# Mutating a nanobody against a BrnT family toxin

The target is a BrnT family toxin from Methylobacteriaceae.

Target sequence: MPITFDAAKSEWNRQERGMPFTMAERFDFDTALVREDVRETYAEPRFQALGKIGREVVFLVFSPTEDGFRVISLRKATKQERSVWLARHP

Starting nanobody (VHH), numbered sequentially along the chain: ELQLVESGGGLVQAGGSLTVSCAASGFDFSTYTFHWSRQAPGKERELVATIARSGFTIYADTVKGRFTISRDNAKNTLYLQMNSLKPEDTAMYYCARIDRGDTPEFYWGQGTQVTVSG

Predicted starting complex, target first:
């Protein structure tokens, strides 16, 4: 699955959160909870996804592309978000 | 001329199934990502499902497990199979193509109405 992203944002995220955006290549969309991100104004469509990379539940903001998706934001799920994901995946 | 034409909408009982289609013409269908969106009266349009040219799919959590997006590149046709329909699925359903050129933009079809009763 091809992903794209802003390299400077990915490096910032690696330094601040330990999560370079390349990790999103392993994001499990099959079990993710996905909703359209309506916080953005007139930009391209964006989605918020709560799902797994390996054993970690993460929060991914992305936009679909013709070949895959563009990573906009990536972080670990909060305690509340992880609980929401687990409740949907017994 | 670039065209996206939805069809297959109608009235269906809750718990039922329906497939809507989107016929495309005027461009190379096989190279694009396509979307299904819906708009219920008094609500904003929401994206329902996406299928990339690679076949990768994304679903909104409100339809995941019930709806299936698919494409047939030989027929230039996009499909949305809707199962276990609920009254809240009632909406005008639109297919869309996104152009990723210098300025991203959607091209939308005219829509097909799906009404779920009961």
């Amino acid at each position: 699955m091809p992903i794209t992203f802003d390299a400077a944002k990915s490096e910032w995220n690696r330094q601040e959160r330990g999560m370079p955006f390349t990790m999103a290549e392993r994001f499990d969309f099959d079990t993710a909870l996905v909703r359209e991100d309506v916080r953005e104004t007139y930009a391209e469509p964006r989605f918020q996804a709560l799902g797994k990379i390996g054993r970690e539940v993460v929060f991914l903001v992305f936009s679909p592309t013709e070949d895959g998706f563009r990573v906009i934001s990536l972080r670990k799920a909060t305690k509340q978000e992880r609980s929401v994901w687990l409740a949907r995946h017994p | 001329e670039l065209q996206l034409v939805e069809s297959g909408g109608g009235l269906v009982q809750a718990g039922g199934s329906l497939t809507v289609s989107c016929a495309a013409s005027g461009f190379d269908f096989s190279t694009y990502t396509f979307h299904w969106s819906r708009q219920a009266p008094g609500k904003e349009r929401e994206l329902v499902a996406t299928i990339a040219r690679s076949g990768f799919t994304i679903y909104a959590d409100t339809v995941k497990g019930r709806f299936t997006i698919s494409r047939d590149n030989a027929k230039n046709t996009l499909y949305l199979q809707m199962n276990s329909l609920k009254p809240e699925d009632t909406a005008m359903y639109y297919c869309a193509r996104i152009d990723r050129g210098d300025t991203p933009e959607f091209y939308w079809g005219q829509g097909t109405q799906v009404t779920v009763s009961g």

All structures and binding outcomes here are in silico predictions, not measurements.

## Mutant 1: T50->R, R53->Y, Y59->W

Against the parent, here the starting design, the CDR2 combination of T50->R, R53->Y and Y59->W likely loses on binding. Neither design has a reliable pose on the target, so contacts cannot explain the loss.

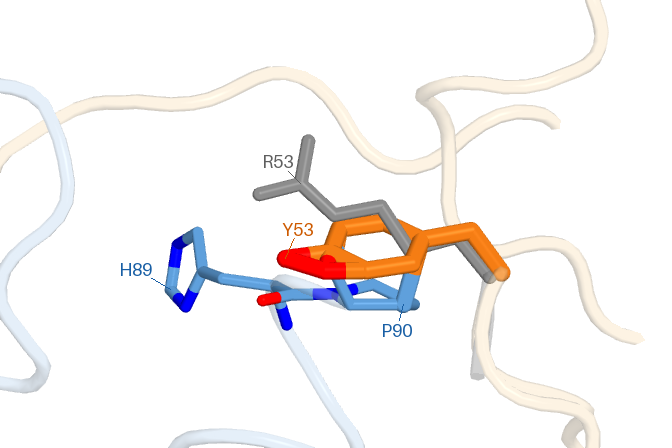
R53->Y near target H89 and P90, with the parent laid onto the mutant's pose (old side chain gray, new one orange, target residues blue). Here and below, any dashes link polar atoms that lie close in one sampled model; a bond that most other predictions lack is treated as absent in the text.

## Mutant 2: T33->S

The T33->S mutant underperforms the parent in predicted binding. This CDR1 mutation keeps a hydroxyl and removes a methyl group, but neither design docks convincingly enough to show what the methyl does.

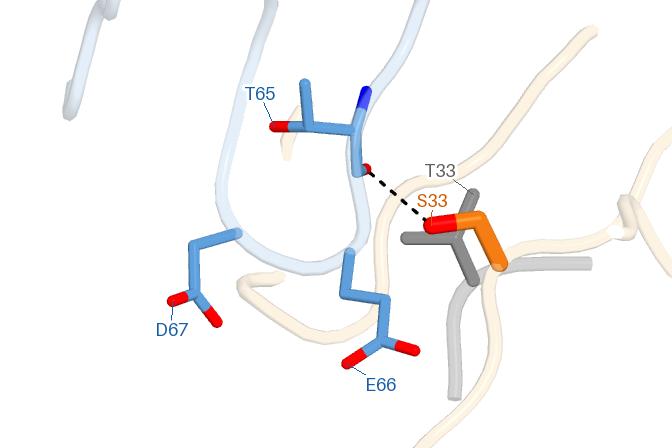
T33->S with target T65, E66 and D67.

## Mutant 3: R100->S

R100->S is predicted to weaken binding to the target. CDR3 gives up a long, positive side chain for a short, neutral one. The pose remains uncertain, so no particular contact can be blamed.

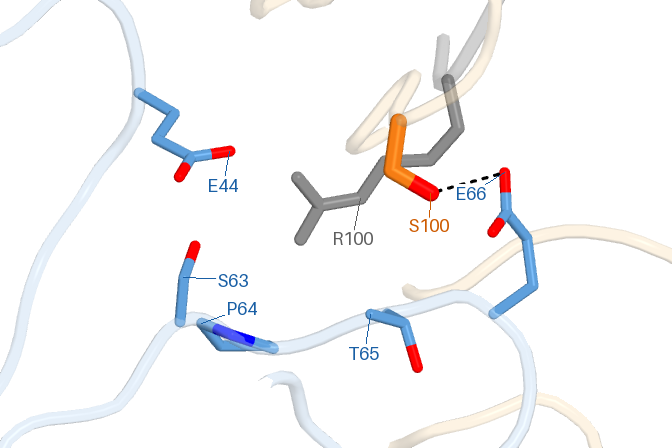
R100->S with target E44, S63, P64, T65 and E66.

## Mutant 4: R53->A

Against the parent, R53->A likely loses on binding. Alanine removes both charge and reach from this CDR2 position, with no dependable interface to show which matters.

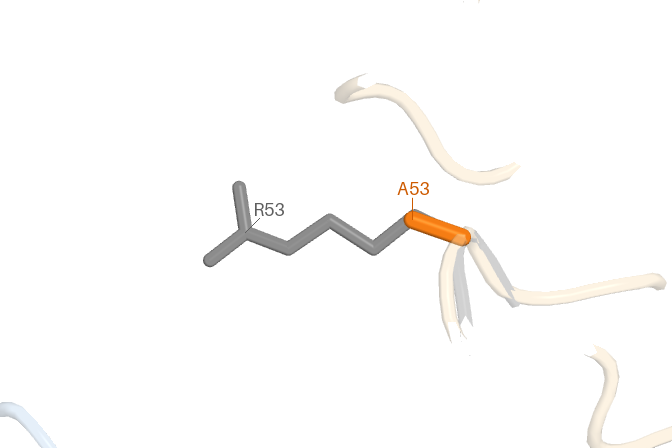
R53->A, with the parent laid onto the mutant's pose and no target residue close enough to draw.

## Mutant 5: T33->A

The T33->A mutant's computed binding falls short of the parent's, again without a settled pose. Serine and alanine both lose here, which hints that threonine's branched shape is useful.

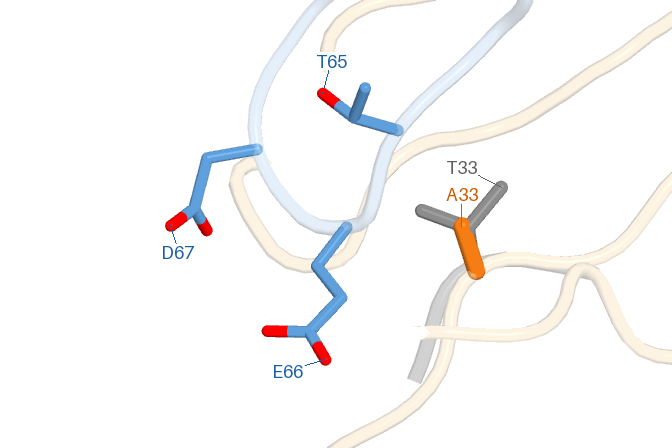
T33->A with target T65, E66 and D67.

## Mutant 6: R53->K

R53->K is expected to weaken binding. Lysine keeps the positive charge, so charge alone may not replace arginine, though the placement is too doubtful to check this against contacts.

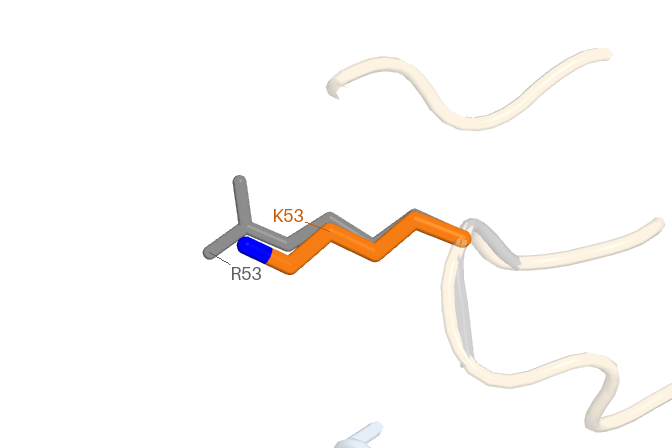
R53->K, with the parent overlaid on the mutant's pose and no target residue within drawing range.

## Mutant 7: F56->M

Against the parent, F56->M likely loses on binding. A flexible hydrophobic chain replaces a rigid aromatic ring in CDR2, and no trustworthy pose explains the result. The starting design is still the parent.

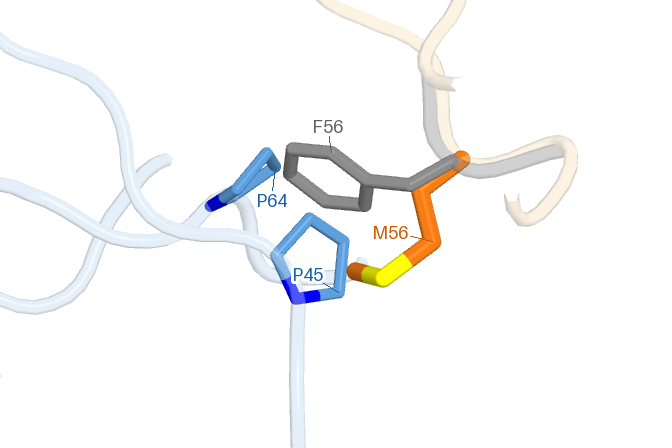
F56->M near target P45 and P64, with the parent overlaid on the mutant's pose.

## Mutant 8: T31->S, Y59->V, I98->Y

The mutant carrying T31->S, Y59->V and I98->Y outperforms the parent in predicted binding. A credible pose now appears. In CDR3, Y98 lies against target A43, E44 and P45 and hydrogen bonds to the A43 backbone, using both its ring and its polar character. S31 in CDR1 only grazes target E66, as V59 in CDR2 does target V34.

Y98 has the most substantial contacts, but the mutations arrive together and none can be credited alone. All three carry forward in the new parent.

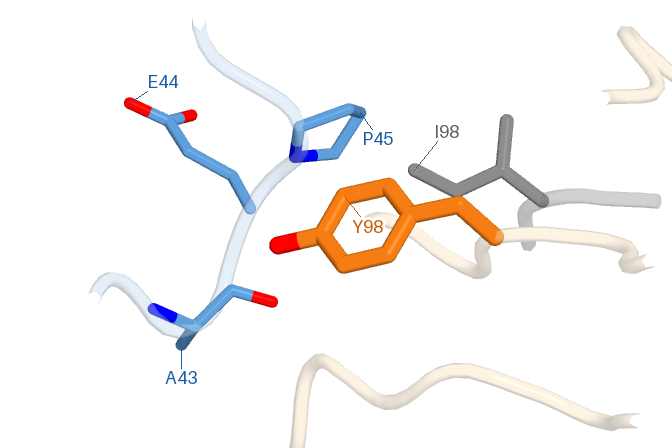
I98->Y with target A43, E44 and P45.

## Mutant 9: T33->S

On this parent, T33->S is predicted to weaken binding greatly. Binder T33 hydrogen bonds to the backbone of target T65 and E66 and rests against E66; with serine, the pose becomes unreliable. Serine can form the same bonds in principle, so the methyl probably supplies packing or holds the hydroxyl in position.

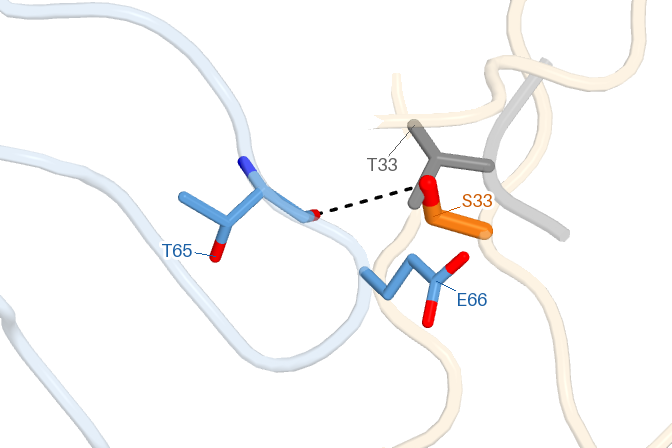
T33->S with target T65 and E66.

## Mutant 10: A52->D

Against the parent, A52->D likely loses heavily on binding. A52 in CDR2 makes only glancing contact with target T65 and E66, and the mutant has no dependable pose. A plausible cause is repulsion between the new carboxylate and the target's acidic E66 and D67.

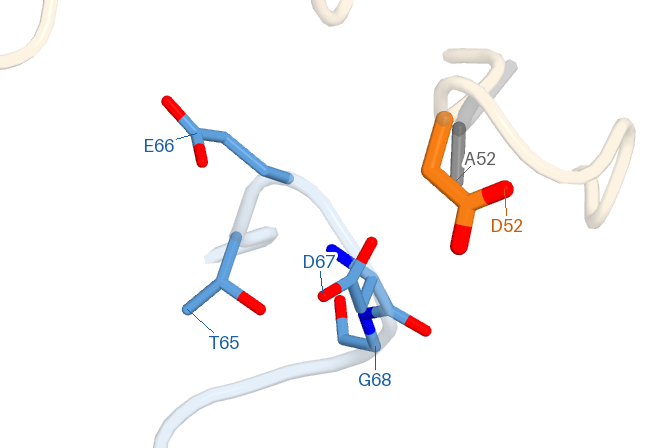
A52->D with target T65, E66, D67 and G68.

## Mutant 11: T33->S, V59->T, F106->Y

With T33->S, V59->T and F106->Y, modelled binding falls far below the parent's. In the parent, T33 bonds to the target backbone at T65 and E66, V59 brushes target V34, and F106 in CDR3 sits against target P45. The mutant cannot be placed with confidence. T33->S is already costly alone and could account for the loss, leaving the other effects unresolved.

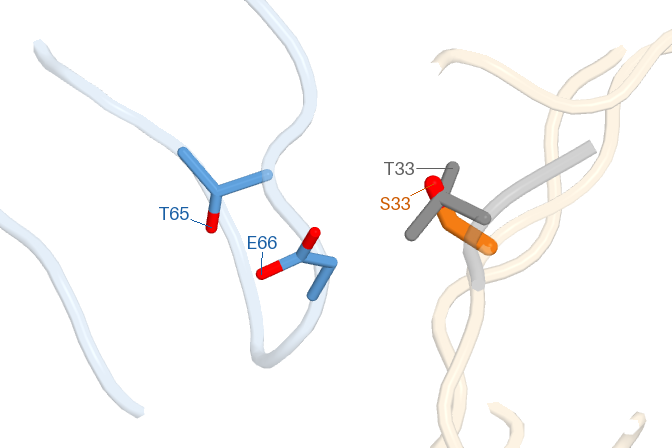
T33->S in the triple mutant, with target T65 and E66.

## Mutant 12: I58->M

I58->M is predicted to weaken binding sharply. I58 in CDR2 nestles against a hydrophobic patch formed by target V34, F62 and P64, whereas the mutant docks unconvincingly. Methionine is also hydrophobic, so the patch seems to prefer isoleucine's compact, branched shape to a longer, more flexible chain.

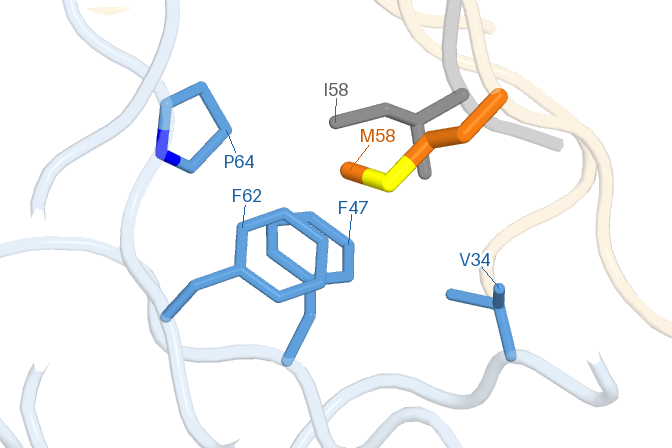
I58->M with target V34, F47, F62 and P64.

## Mutant 13: F106->Y

Against the parent, F106->Y likely loses on binding by a wide margin. Binder F106 leans on target P45, a common pairing of aromatic ring and proline, and adding a hydroxyl leaves the pose in doubt. The hydroxyl may be crowded or lack a partner, but the contacts cannot settle this.

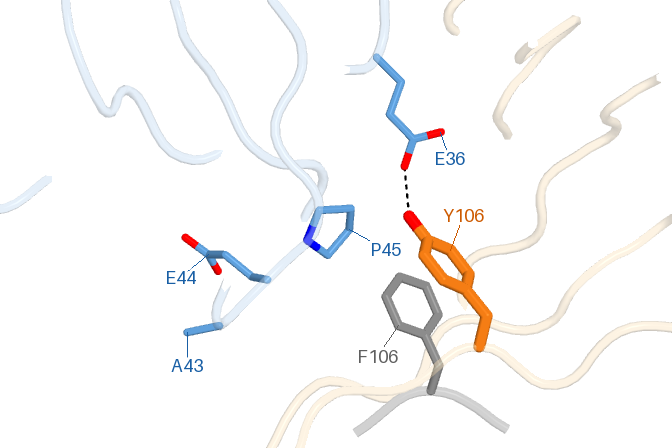
F106->Y with target E36, A43, E44 and P45.

## Mutant 14: F106->W

The F106->W mutant far outperforms the parent in predicted binding. W106 keeps the packing against target P45 and adds a hydrogen bond to the backbone of target A43, while binder Y98 loses its own bond to that backbone.

The bond thus changes hands, and the gain may come from better geometry or the broader ring. Tryptophan's NH sits in a different place from tyrosine's hydroxyl, which could explain their opposite outcomes. W106 carries forward.

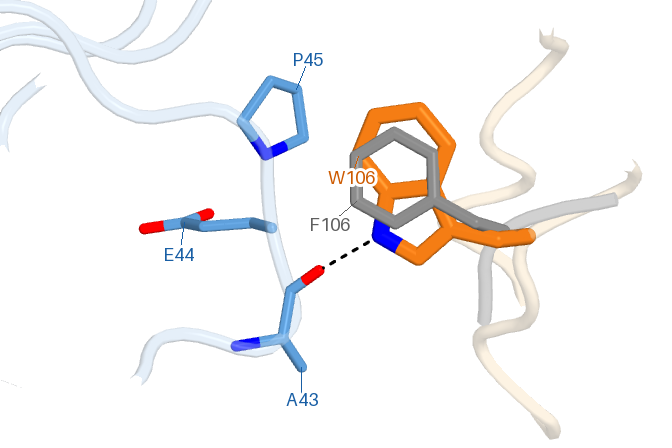
F106->W with target A43, E44 and P45.

## Mutant 15: T33->S, S54->Y, F56->I

Together, T33->S, S54->Y and F56->I are expected to weaken binding severely. S33 only skims target T65 and E66, without threonine's hydrogen bonds. Y54 in CDR2 engages target E66 and D67 as faintly as serine does. I56 keeps phenylalanine's contact with target M1 but misses F29.

Elsewhere, binder H35 gains packing with target P64 and binder D61 with target R35, while binder I58 leaves target V34. The result fits the earlier losses at positions 33 and 56, although the effects cannot be separated.

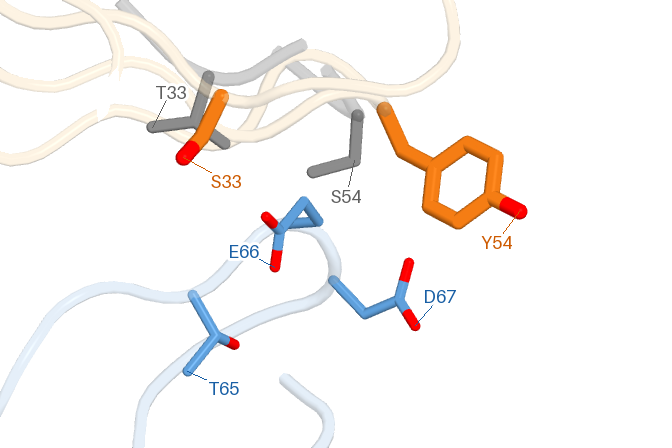
T33->S and S54->Y with target T65, E66 and D67.

## Mutant 16: Y98->L

Against the parent, Y98->L likely loses on binding. Tyrosine spans target A43, E44 and P45, while leucine reaches only E44, and binder H35 also loses touch with P45.

Binder R100 trades its hydrogen bond to target S63 for a salt bridge to E66 and moves away from the target's positive R70. Binder F56 and I58 gain packing with target F69 and F47, respectively. These gains apparently do not make up for what is lost, suggesting that a broad ring suits this loop.

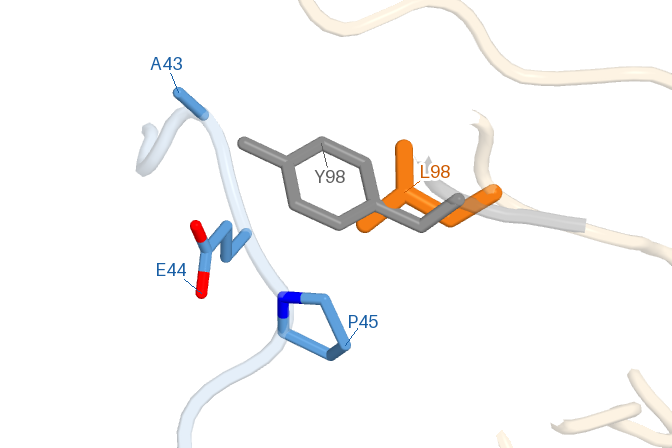
Y98->L with target A43, E44 and P45.

## Mutant 17: Y32->K

The Y32->K mutant's predicted binding roughly parallels the parent's. Either side chain at this CDR1 position makes only marginal contact with target E66, and lysine forms no salt bridge despite its complementary charge. Binder I58 picks up packing with target F47, with no clear benefit. The parent keeps Y32.

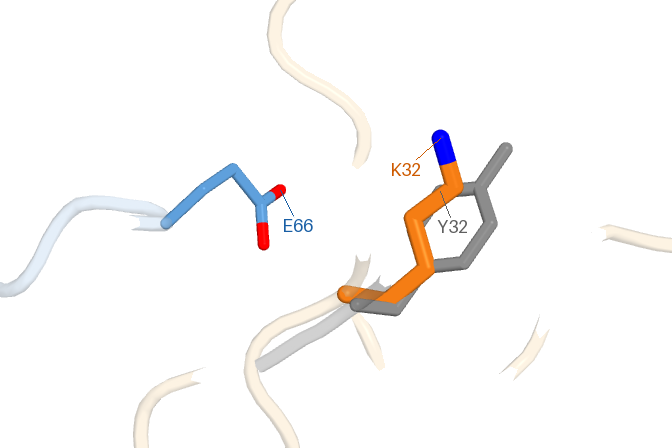
Y32->K with target E66.

## Mutant 18: H35->V

H35->V is predicted to weaken binding greatly. H35 in CDR1 rests against target P45, while the shorter valine makes no lasting target contact. Binder Y98 also loses its packing with target A43, and binder R100 loses its hydrogen bonds to target S63 and the P64 backbone.

New contacts form in CDR2, where S54 packs against target D67 and bonds to its backbone, and F56 meets target G68. The pattern suggests that histidine helps seat CDR3 as well as touching the target itself.

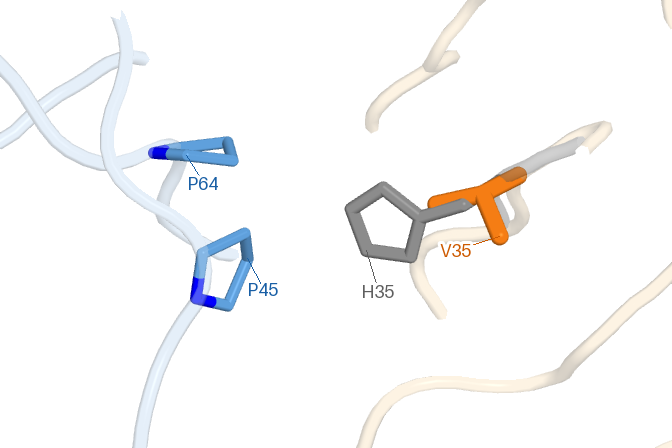
H35->V with target P45 and P64.

## Mutant 19: A52->L

Against the parent, A52->L likely wins on binding by a wide margin. Alanine hardly reaches target T65 and E66, whereas leucine packs against target G68. Glycine leaves its backbone accessible, and a larger nonpolar side chain plausibly fills the space there without the repulsion suspected for aspartate. The gain comes even though binder I58 loses contact with target V34 and P64. L52 is kept.

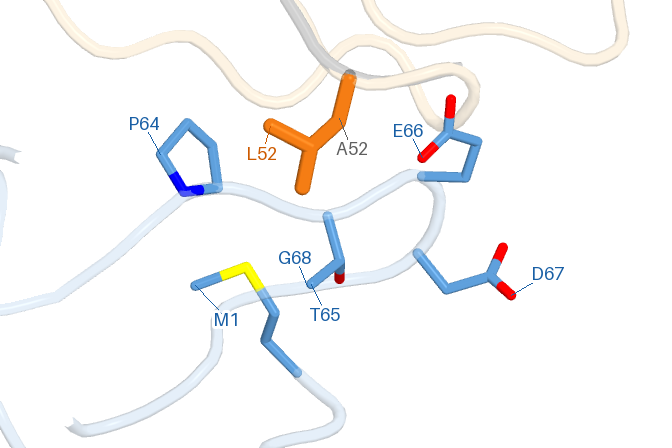
A52->L with target M1, P64, T65, E66, D67 and G68.

## The design with T31->S, A52->L, Y59->V, I98->Y and F106->W

Mutant 19 is the best design overall, with a confidently modelled interface and far better predicted binding than the start.

Final sequence: ELQLVESGGGLVQAGGSLTVSCAASGFDFSSYTFHWSRQAPGKERELVATILRSGFTIVADTVKGRFTISRDNAKNTLYLQMNSLKPEDTAMYYCARYDRGDTPEWYWGQGTQVTVSG

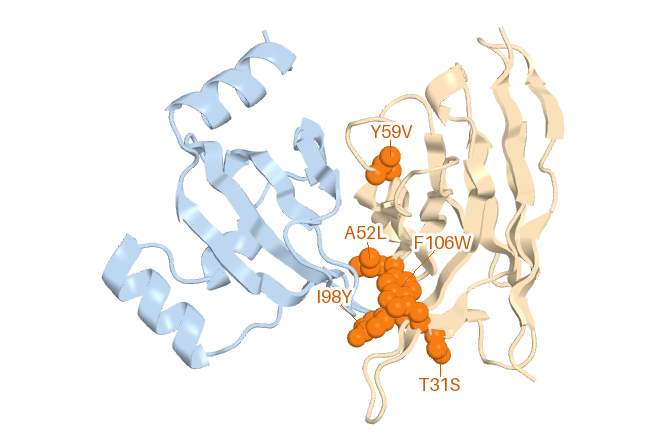
The whole final complex, with the target in pale blue, the binder in pale orange and side chains that differ from the start as orange spheres.

## What this target wants from a binder

At the target's A43 to P45 loop, the predictions favor rings: binder W106 for packing and a backbone hydrogen bond, Y98 for broad coverage, and H35 against P45.

Along target S63 to G68, they favor threonine at binder position 33 for backbone hydrogen bonds and a nonpolar leucine at 52. Binder arginines complement the nearby acids: in the final model, R53 forms a salt bridge with target D67, and R100 forms one with target E44 while bonding to S63 and the P64 backbone.

Hydrophobic contacts favor an aromatic binder F56 against target M1 and F29, and a branched I58 against target F62. The framework also takes part, though no mutation tests it. Binder L47 meets target E36, P45 and F47, binder D61 forms salt bridges with target R35 and R88, and binder K64 bonds to the target backbone at F29, D30 and A32.

In the binder, the predictions disfavor a negative charge at 52, smaller aliphatic residues at 35 and 98, and loss of the arginines at 53 and 100, although the arginine mutants have uncertain poses. They also warn against assuming that a similar residue is safe: T33->S, I58->M and F106->Y each carry a large cost in predicted binding.